# Side-chain replacements in a minibinder against KhpA

The target is the RNA-binding protein KhpA from Bacillota.

Target sequence: MQDLVQFIVTNLADDAENIDVELIENDNNSEIIITAPKSEIGKIIGKQGRIAKAIRTLVKAGGSKTGKRYVVTINEK

Starting binder sequence: NNKNVTKKEVEKAKKDVQKLIDALFDLLGSSVKELEELAKAFSKMGRKLRKMLKKASEDLKDDIADIMIQRMFAKMYLKHIIKKKKQ

Predicted starting complex, target first:
């Protein structure tokens, strides 16, 4: 799941090197933390949150195949 | 065609895209041939969504746009996986 989020973020960002994607894995509840500088955060959230919503939808679909629930958190550096 | 897009048609398209996304994650370990067939299904859905967007009322366009972004990201990832398997 981290690889999926990293792939999407890499394609959205102008400078993906400054964006961190961290996975905190627990038994049934995991967190994917995207940390991005101010210049990139808007691209990851998207207008009206559409990009973030799409990321969460894909993560939800992938997680359900392994019985895992993921929470996607988007933070500013 | 000349028909207006209904809210019910948008909800069906949403469910159809969800099924394609589910199929993507079910088939990640599958052959390139099976993944390419899935990619064709994503492309067909993309054309359908673009047609729906042209005909939809303003209040439905946002819902259709959300579905289109989800489909786009899923197809991009699918193409990435196919490319890796061919190399």
């Amino acid at each position: 799941m981290q690889d999926l989020v990293q792939f999407i973020v890499t394609n959205l960002a102008d400078d993906a090197e400054n964006i961190d994607v961290e996975l905190i894995e627990n038994d049934n509840n995991s967190e994917i933390i995207i940390t991005a500088p101010k210049s990139e955060i808007g691209k990851i959230i998207g207008k009206q949150g559409r990009i973030a919503k799409a990321i969460r939808t894909l993560v939800k679909a992938g997680g359900s195949k392994t019985g895992k629930r993921y929470v996607v958190t988007i933070n500013e550096k | 065609n000349n028909k207006n897009v209904t809210k019910k048609e948008v909800e069906k398209a949403k469910k159809d895209v969800q099924k394609l996304i589910d199929a993507l994650f079910d088939l990640l370990g599958s052959s390139v041939k099976e993944l390419e067939e899935l990619a064709k299904a994503f492309s067909k859905m993309g054309r359908k969504l673009r047609k729906m967007l042209k005909k939809a009322s303003e209040d439905l366009k946002d819902d259709i746009a959300d579905i289109m972004i989800q489909r786009m990201f899923a197809k991009m990832y699918l193409k990435h996986i196919i490319k890796k398997k061919k190399q």

All structures and effects below are computed predictions rather than measurements, so real binding may differ.

## F25Q

Phe25, on the binder's first helix, rests against the target's Met1, Leu4, Ala61 and Gly62. Replacing it with glutamine is predicted to weaken binding greatly, and the starting design stays. The candidate cannot be placed on the target with confidence, so its contacts are unknown. A polar amide probably suits this nonpolar patch poorly.

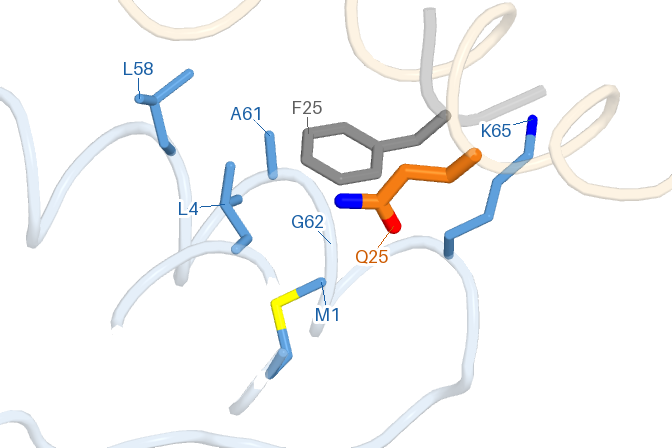
F25Q beside the target's Met1, Leu4, Ala61 and Gly62, with the old side chain gray, the new one orange and target residues blue. The close-ups each come from a single predicted structure, whose polar contacts are dashed; the text follows the consensus of the predictions, so the two can differ.

## F73L

On the binder's third helix, leucine replaces Phe73, which touches the target's Ile8, Leu12, Ile51, Ala54 and Leu58. This is predicted to strengthen binding, and the candidate becomes the best design so far. Leu73 keeps only the contacts with Ile8 and Ala54. A smaller hydrophobic residue may fit between the target's helices with less strain.

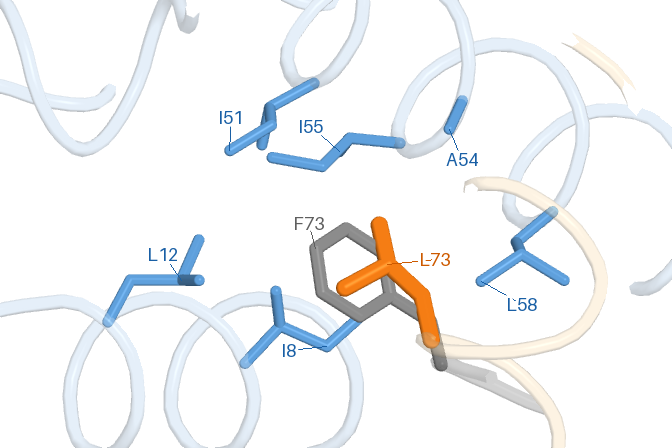
F73L among the target's Ile8, Leu12, Ile51, Ala54 and Leu58.

## D62G

The binder's Asp62, which forms a salt bridge with the target's Arg50, becomes glycine. Predicted binding is about the same, and aspartate stays. Gly62 hardly reaches Arg50, which suggests that this bridge is dispensable, perhaps because the binder's Asp66 also pairs with that arginine.

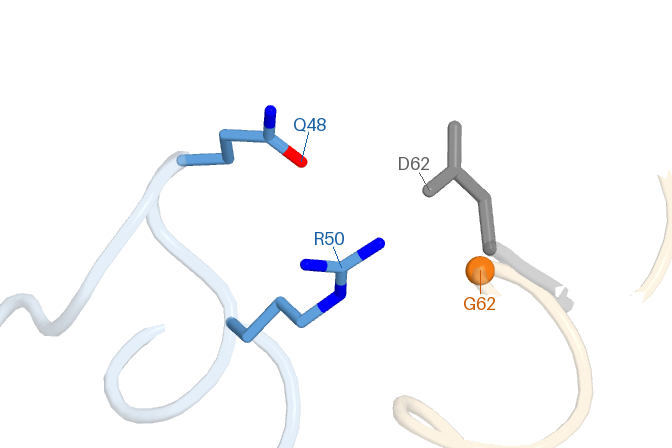
D62G near the target's Gln48 and Arg50.

## D66R

Arginine takes the place of the binder's Asp66, a salt-bridge partner of the target's Arg50 and Lys53. The replacement is predicted to weaken binding and is dropped. Arg66 hydrogen-bonds to the backbone of the target's Gln48 and lies against Arg50, while the binder's Ala65 loses its Arg50 contact. Repulsion from Arg50 and Lys53, together with the lost bridges, likely outweighs the new bond.

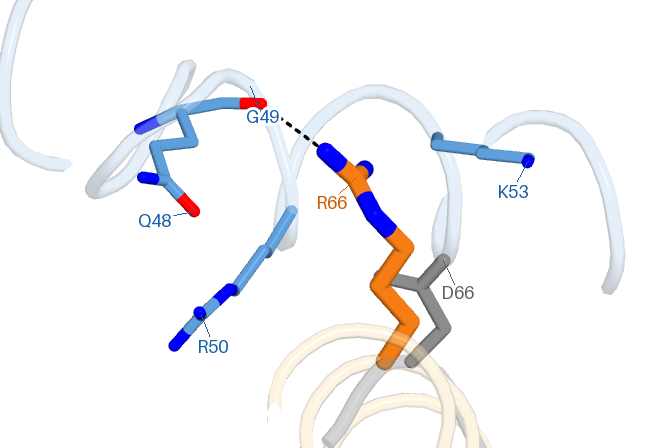
D66R with the target's Gln48, Gly49, Arg50 and Lys53.

## I69V

The binder's Ile69 sits against the target's Arg50, Ile51 and Ala54. Shortening it to valine is predicted to strengthen binding, so I69V joins F73L in the best design so far. Val69 touches the same residues, and the binder's Met76 now reaches the target's Ile8. Removing a methyl group may let the helix settle more comfortably.

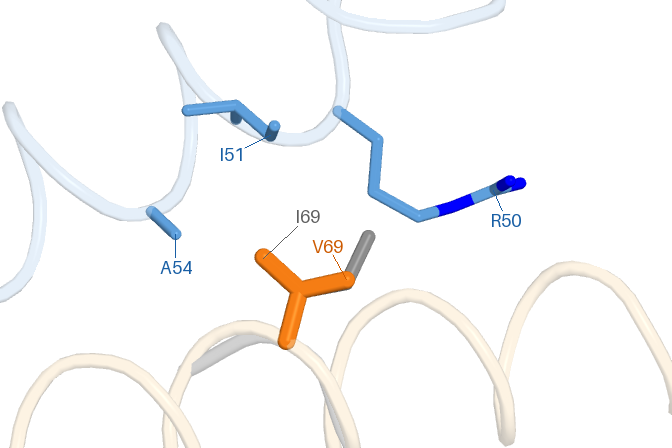
I69V against the target's Arg50, Ile51 and Ala54.

## D66R on F73L/I69V

With Val69 in place, the binder's Asp66 still pairs with the target's Arg50 and Lys53, and this candidate changes it to arginine. Binding is again predicted to weaken, so aspartate remains. Arg66 touches Arg50 and brings its positive charge close to Lys53, while Val69 loses the target's Ala54. Both backgrounds point to a charge mismatch.

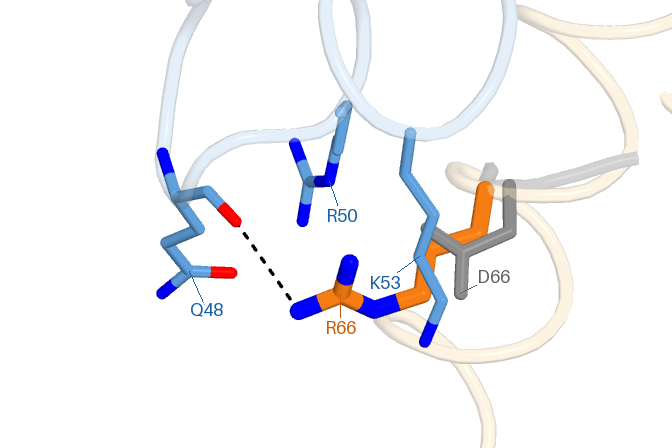
D66R near the target's Gln48, Arg50 and Lys53.

## M76V

Met76 of the binder spans the target's Phe7, Ile8 and Asn11. Valine here is predicted to weaken binding and is not kept. Val76 touches only Phe7, although the binder's Asp26 gains a contact with the target's Lys65. The short, branched side chain probably lacks the reach to cover this surface.

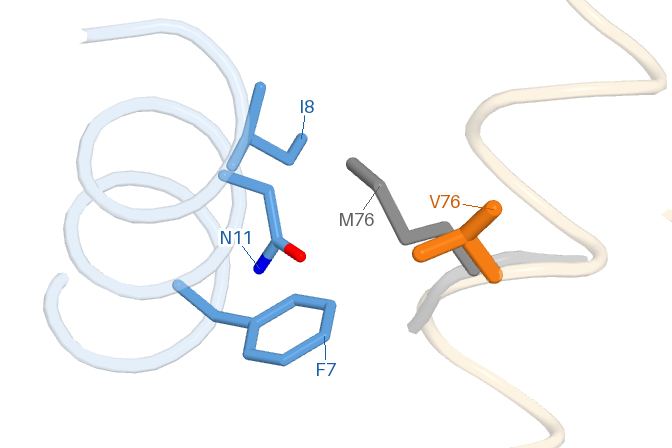
M76V beside the target's Phe7, Ile8 and Asn11.

## H80V

Near the end of the binder's third helix, valine replaces His80, which leans on the target's Phe7. The change is predicted to weaken binding, and histidine stays. Val80 still meets Phe7. Elsewhere, the binder's Leu73 gains the target's Leu58 and its Met76 loses the target's Ile8. These shifts give no clear explanation, though a flat ring may suit Phe7 better.

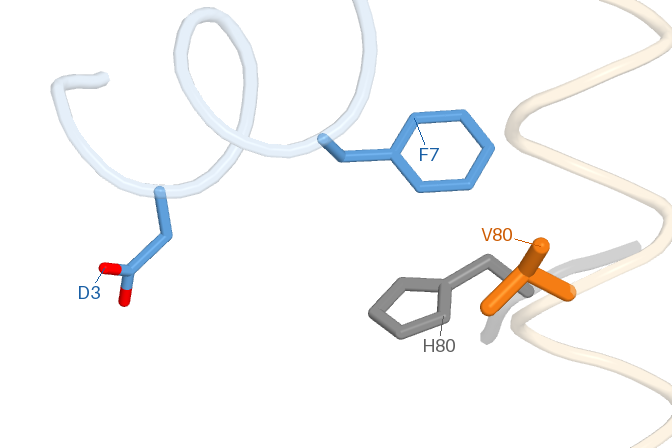
H80V with the target's Asp3 and Phe7.

## F25A

In the best design so far, the binder's Phe25 covers the target's Met1, Leu4, Leu58, Ala61, Gly62 and Lys65. Alanine in its place is predicted to weaken binding sharply and is discarded. Ala25 retains only Lys65, which the binder's Asp26 now also touches, and the binder's Val69 loses the target's Ala54. Removing the ring likely leaves the hydrophobic patch uncovered.

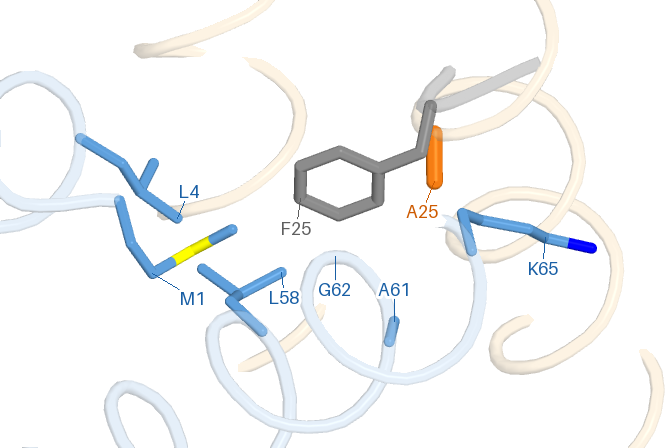
F25A facing the target's Met1, Leu4, Leu58, Ala61, Gly62 and Lys65.

## L73E

This candidate puts glutamate at the binder's Leu73, which contacts the target's Ile8 and Ala54. Binding is predicted to weaken greatly, so leucine is retained. Glu73 only grazes the target's Ile8, Leu12, Ile51, Ala54 and Leu58, and the binder's Val69 and Met76 lose Ala54 and Ile8, respectively. Burying a charge among nonpolar residues is probably costly.

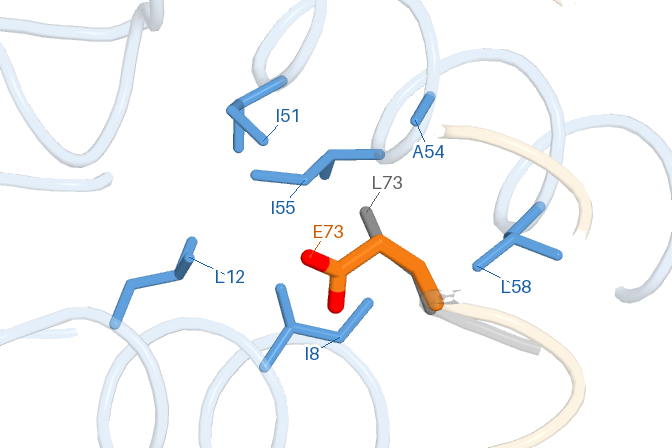
L73E among the target's Ile8, Leu12, Ile51, Ala54 and Leu58.

## F25T

Threonine replaces the binder's Phe25, whose ring lies across the target's Met1, Leu4, Leu58, Ala61, Gly62 and Lys65. The replacement is predicted to weaken binding by a wide margin and is left out. Thr25 touches Ala61 and Gly62 and makes a backbone hydrogen bond to Lys65, but misses the methionine and both leucines. Together with glutamine and alanine, this suggests a need for hydrophobic bulk.

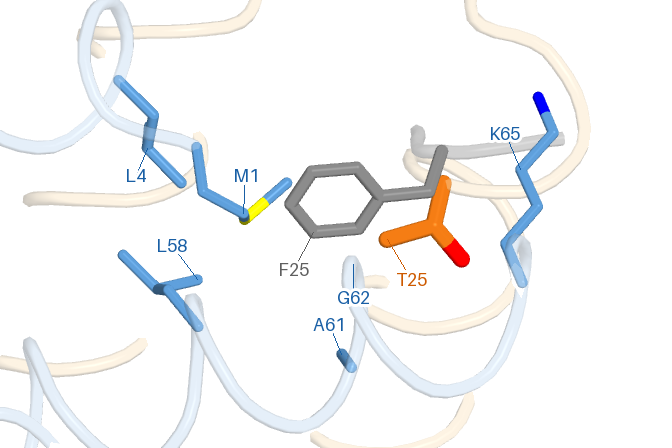
F25T beside the target's Met1, Leu4, Leu58, Ala61, Gly62 and Lys65.

## L73Y

The binder's Leu73, next to the target's Ile8 and Ala54, becomes tyrosine. This is predicted to weaken binding, and leucine stays. Tyr73 reaches the target's Ile8, Leu12 and Ile51, but the binder's Val69 parts from Ala54 and its Met76 from Ile8. As with phenylalanine, the ring may be too bulky, and tyrosine also brings a hydroxyl into nonpolar surroundings.

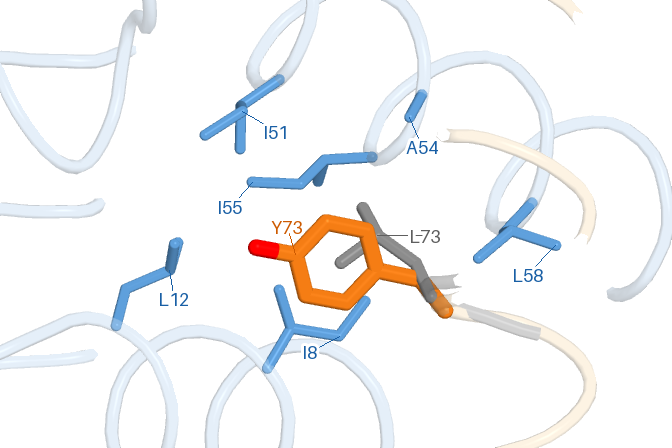
L73Y with the target's Ile8, Leu12, Ile51 and Ala54.

## V17T

Val17, on the binder's first helix, has no lasting contact with the target. Changing it to threonine leaves predicted binding essentially unchanged, and the replacement is not carried forward. Thr17 also makes no stable contact, and its similar shape probably makes it easy to accommodate.

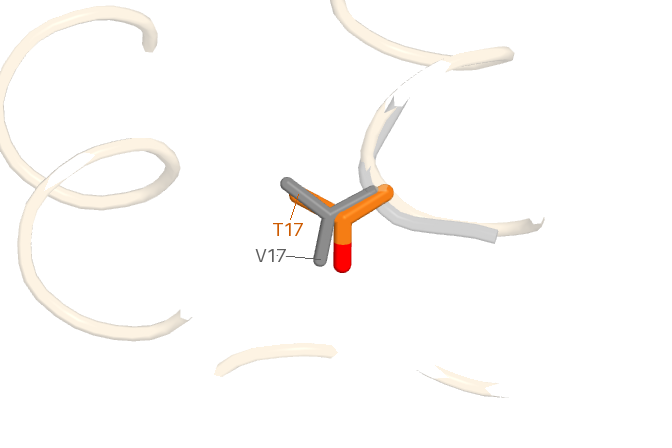
V17T, with no target residue close enough to draw.

## A65S

Serine replaces the binder's Ala65, which lies against the target's Arg50. Binding is predicted to stay about level, so alanine remains. Ser65 keeps the same contact, and the added hydroxyl appears to make little difference beside this charged residue.

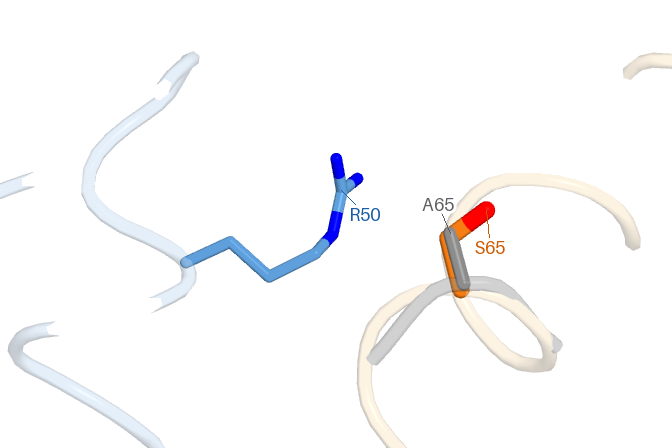
A65S next to the target's Arg50.

## K75Y

Lys75, on the binder's third helix, makes no consistent contact with the target. Tyrosine here is predicted to strengthen binding, and it joins F73L/I69V in the best design so far. Tyr75 does not engage the target either, and the binder's Met76 loses the target's Ile8, so the contacts do not explain the gain. An effect on the binder's own fold is possible.

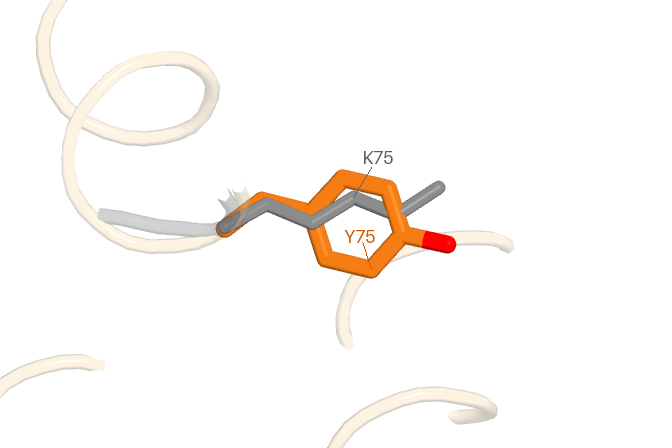
K75Y, with no target residue near enough to show.

## M76F

The binder's Met76, now touching the target's Phe7 and Asn11, is exchanged for phenylalanine. The exchange is predicted to weaken binding, and methionine is kept. Phe76 meets only Phe7. Valine also loses Asn11, so a flexible, unbranched chain may be what reaches both residues.

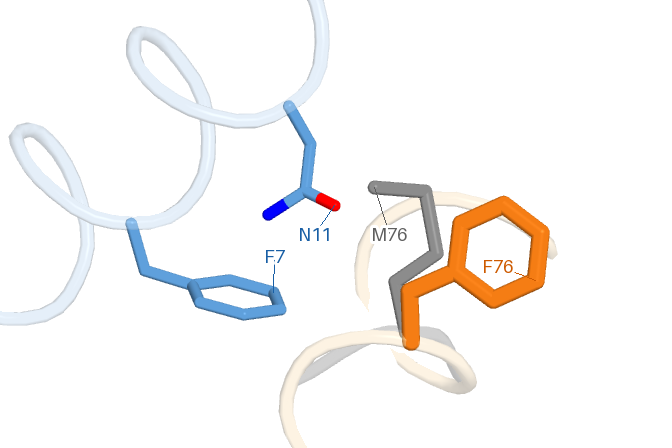
M76F beside the target's Phe7 and Asn11.

## H80R

Arginine replaces the binder's His80, which rests on the target's Phe7. Binding is predicted to weaken, and the candidate is set aside. Arg80 still touches Phe7, so no lost contact accounts for the result. Neither arginine nor valine has a ring, which may be what matters here.

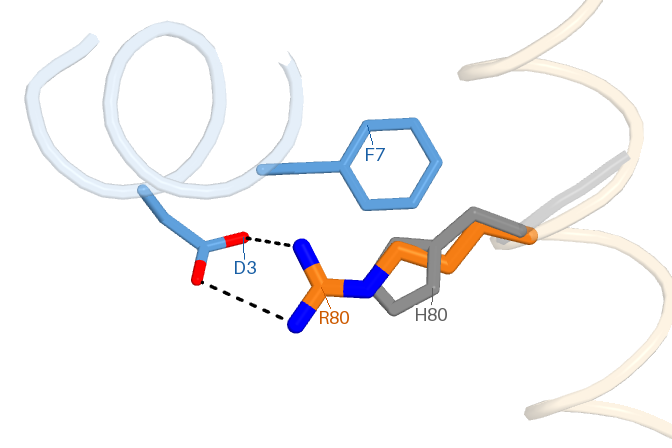
H80R near the target's Asp3 and Phe7.

## I69V/F73L/K75Y

The best design overall carries I69V/F73L/K75Y. Together these replacements are predicted to strengthen binding greatly over the start, and the interface is modelled with confidence.

Final binder sequence: NNKNVTKKEVEKAKKDVQKLIDALFDLLGSSVKELEELAKAFSKMGRKLRKMLKKASEDLKDDIADIMVQRMLAYMYLKHIIKKKKQ

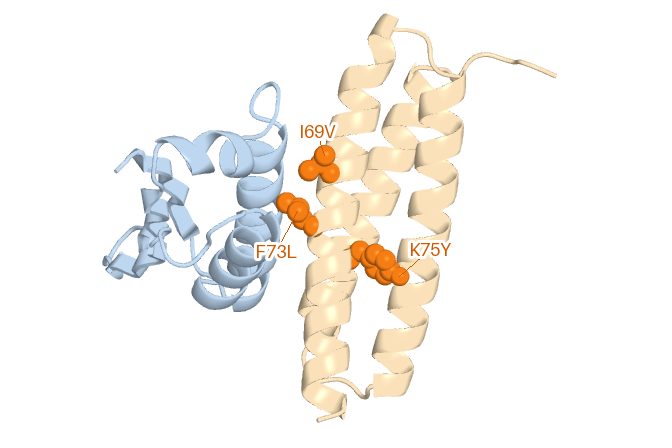
The final complex, with the target pale blue, the binder pale orange and the I69V/F73L/K75Y side chains as orange spheres.

## What the predictions favor against KhpA

The predictions favor a hydrophobic interface with side chains sized to each site. Binder position 25 wants a large nonpolar group, here phenylalanine, over the target's Met1, Leu4, Leu58, Ala61 and Gly62. Around the target's Ala54, less bulk does better: the binder's Val69 is preferred to isoleucine, and its Leu73 to phenylalanine or tyrosine. At the target's Phe7, the binder's flexible Met76 and ring-bearing His80 are favored, alongside its untested Tyr77.

An acidic residue at binder position 66 complements the target's Arg50 and Lys53. Binder positions 17, 62 and 65 tolerate the replacements tried, and tyrosine is favored at 75 without a steady target contact.

In the binder, the predictions argue most strongly against small or polar residues at 25 and a negative charge at 73. They also disfavor a positive charge at 66, aromatic rings at 73, valine or phenylalanine at 76, and valine or arginine at 80.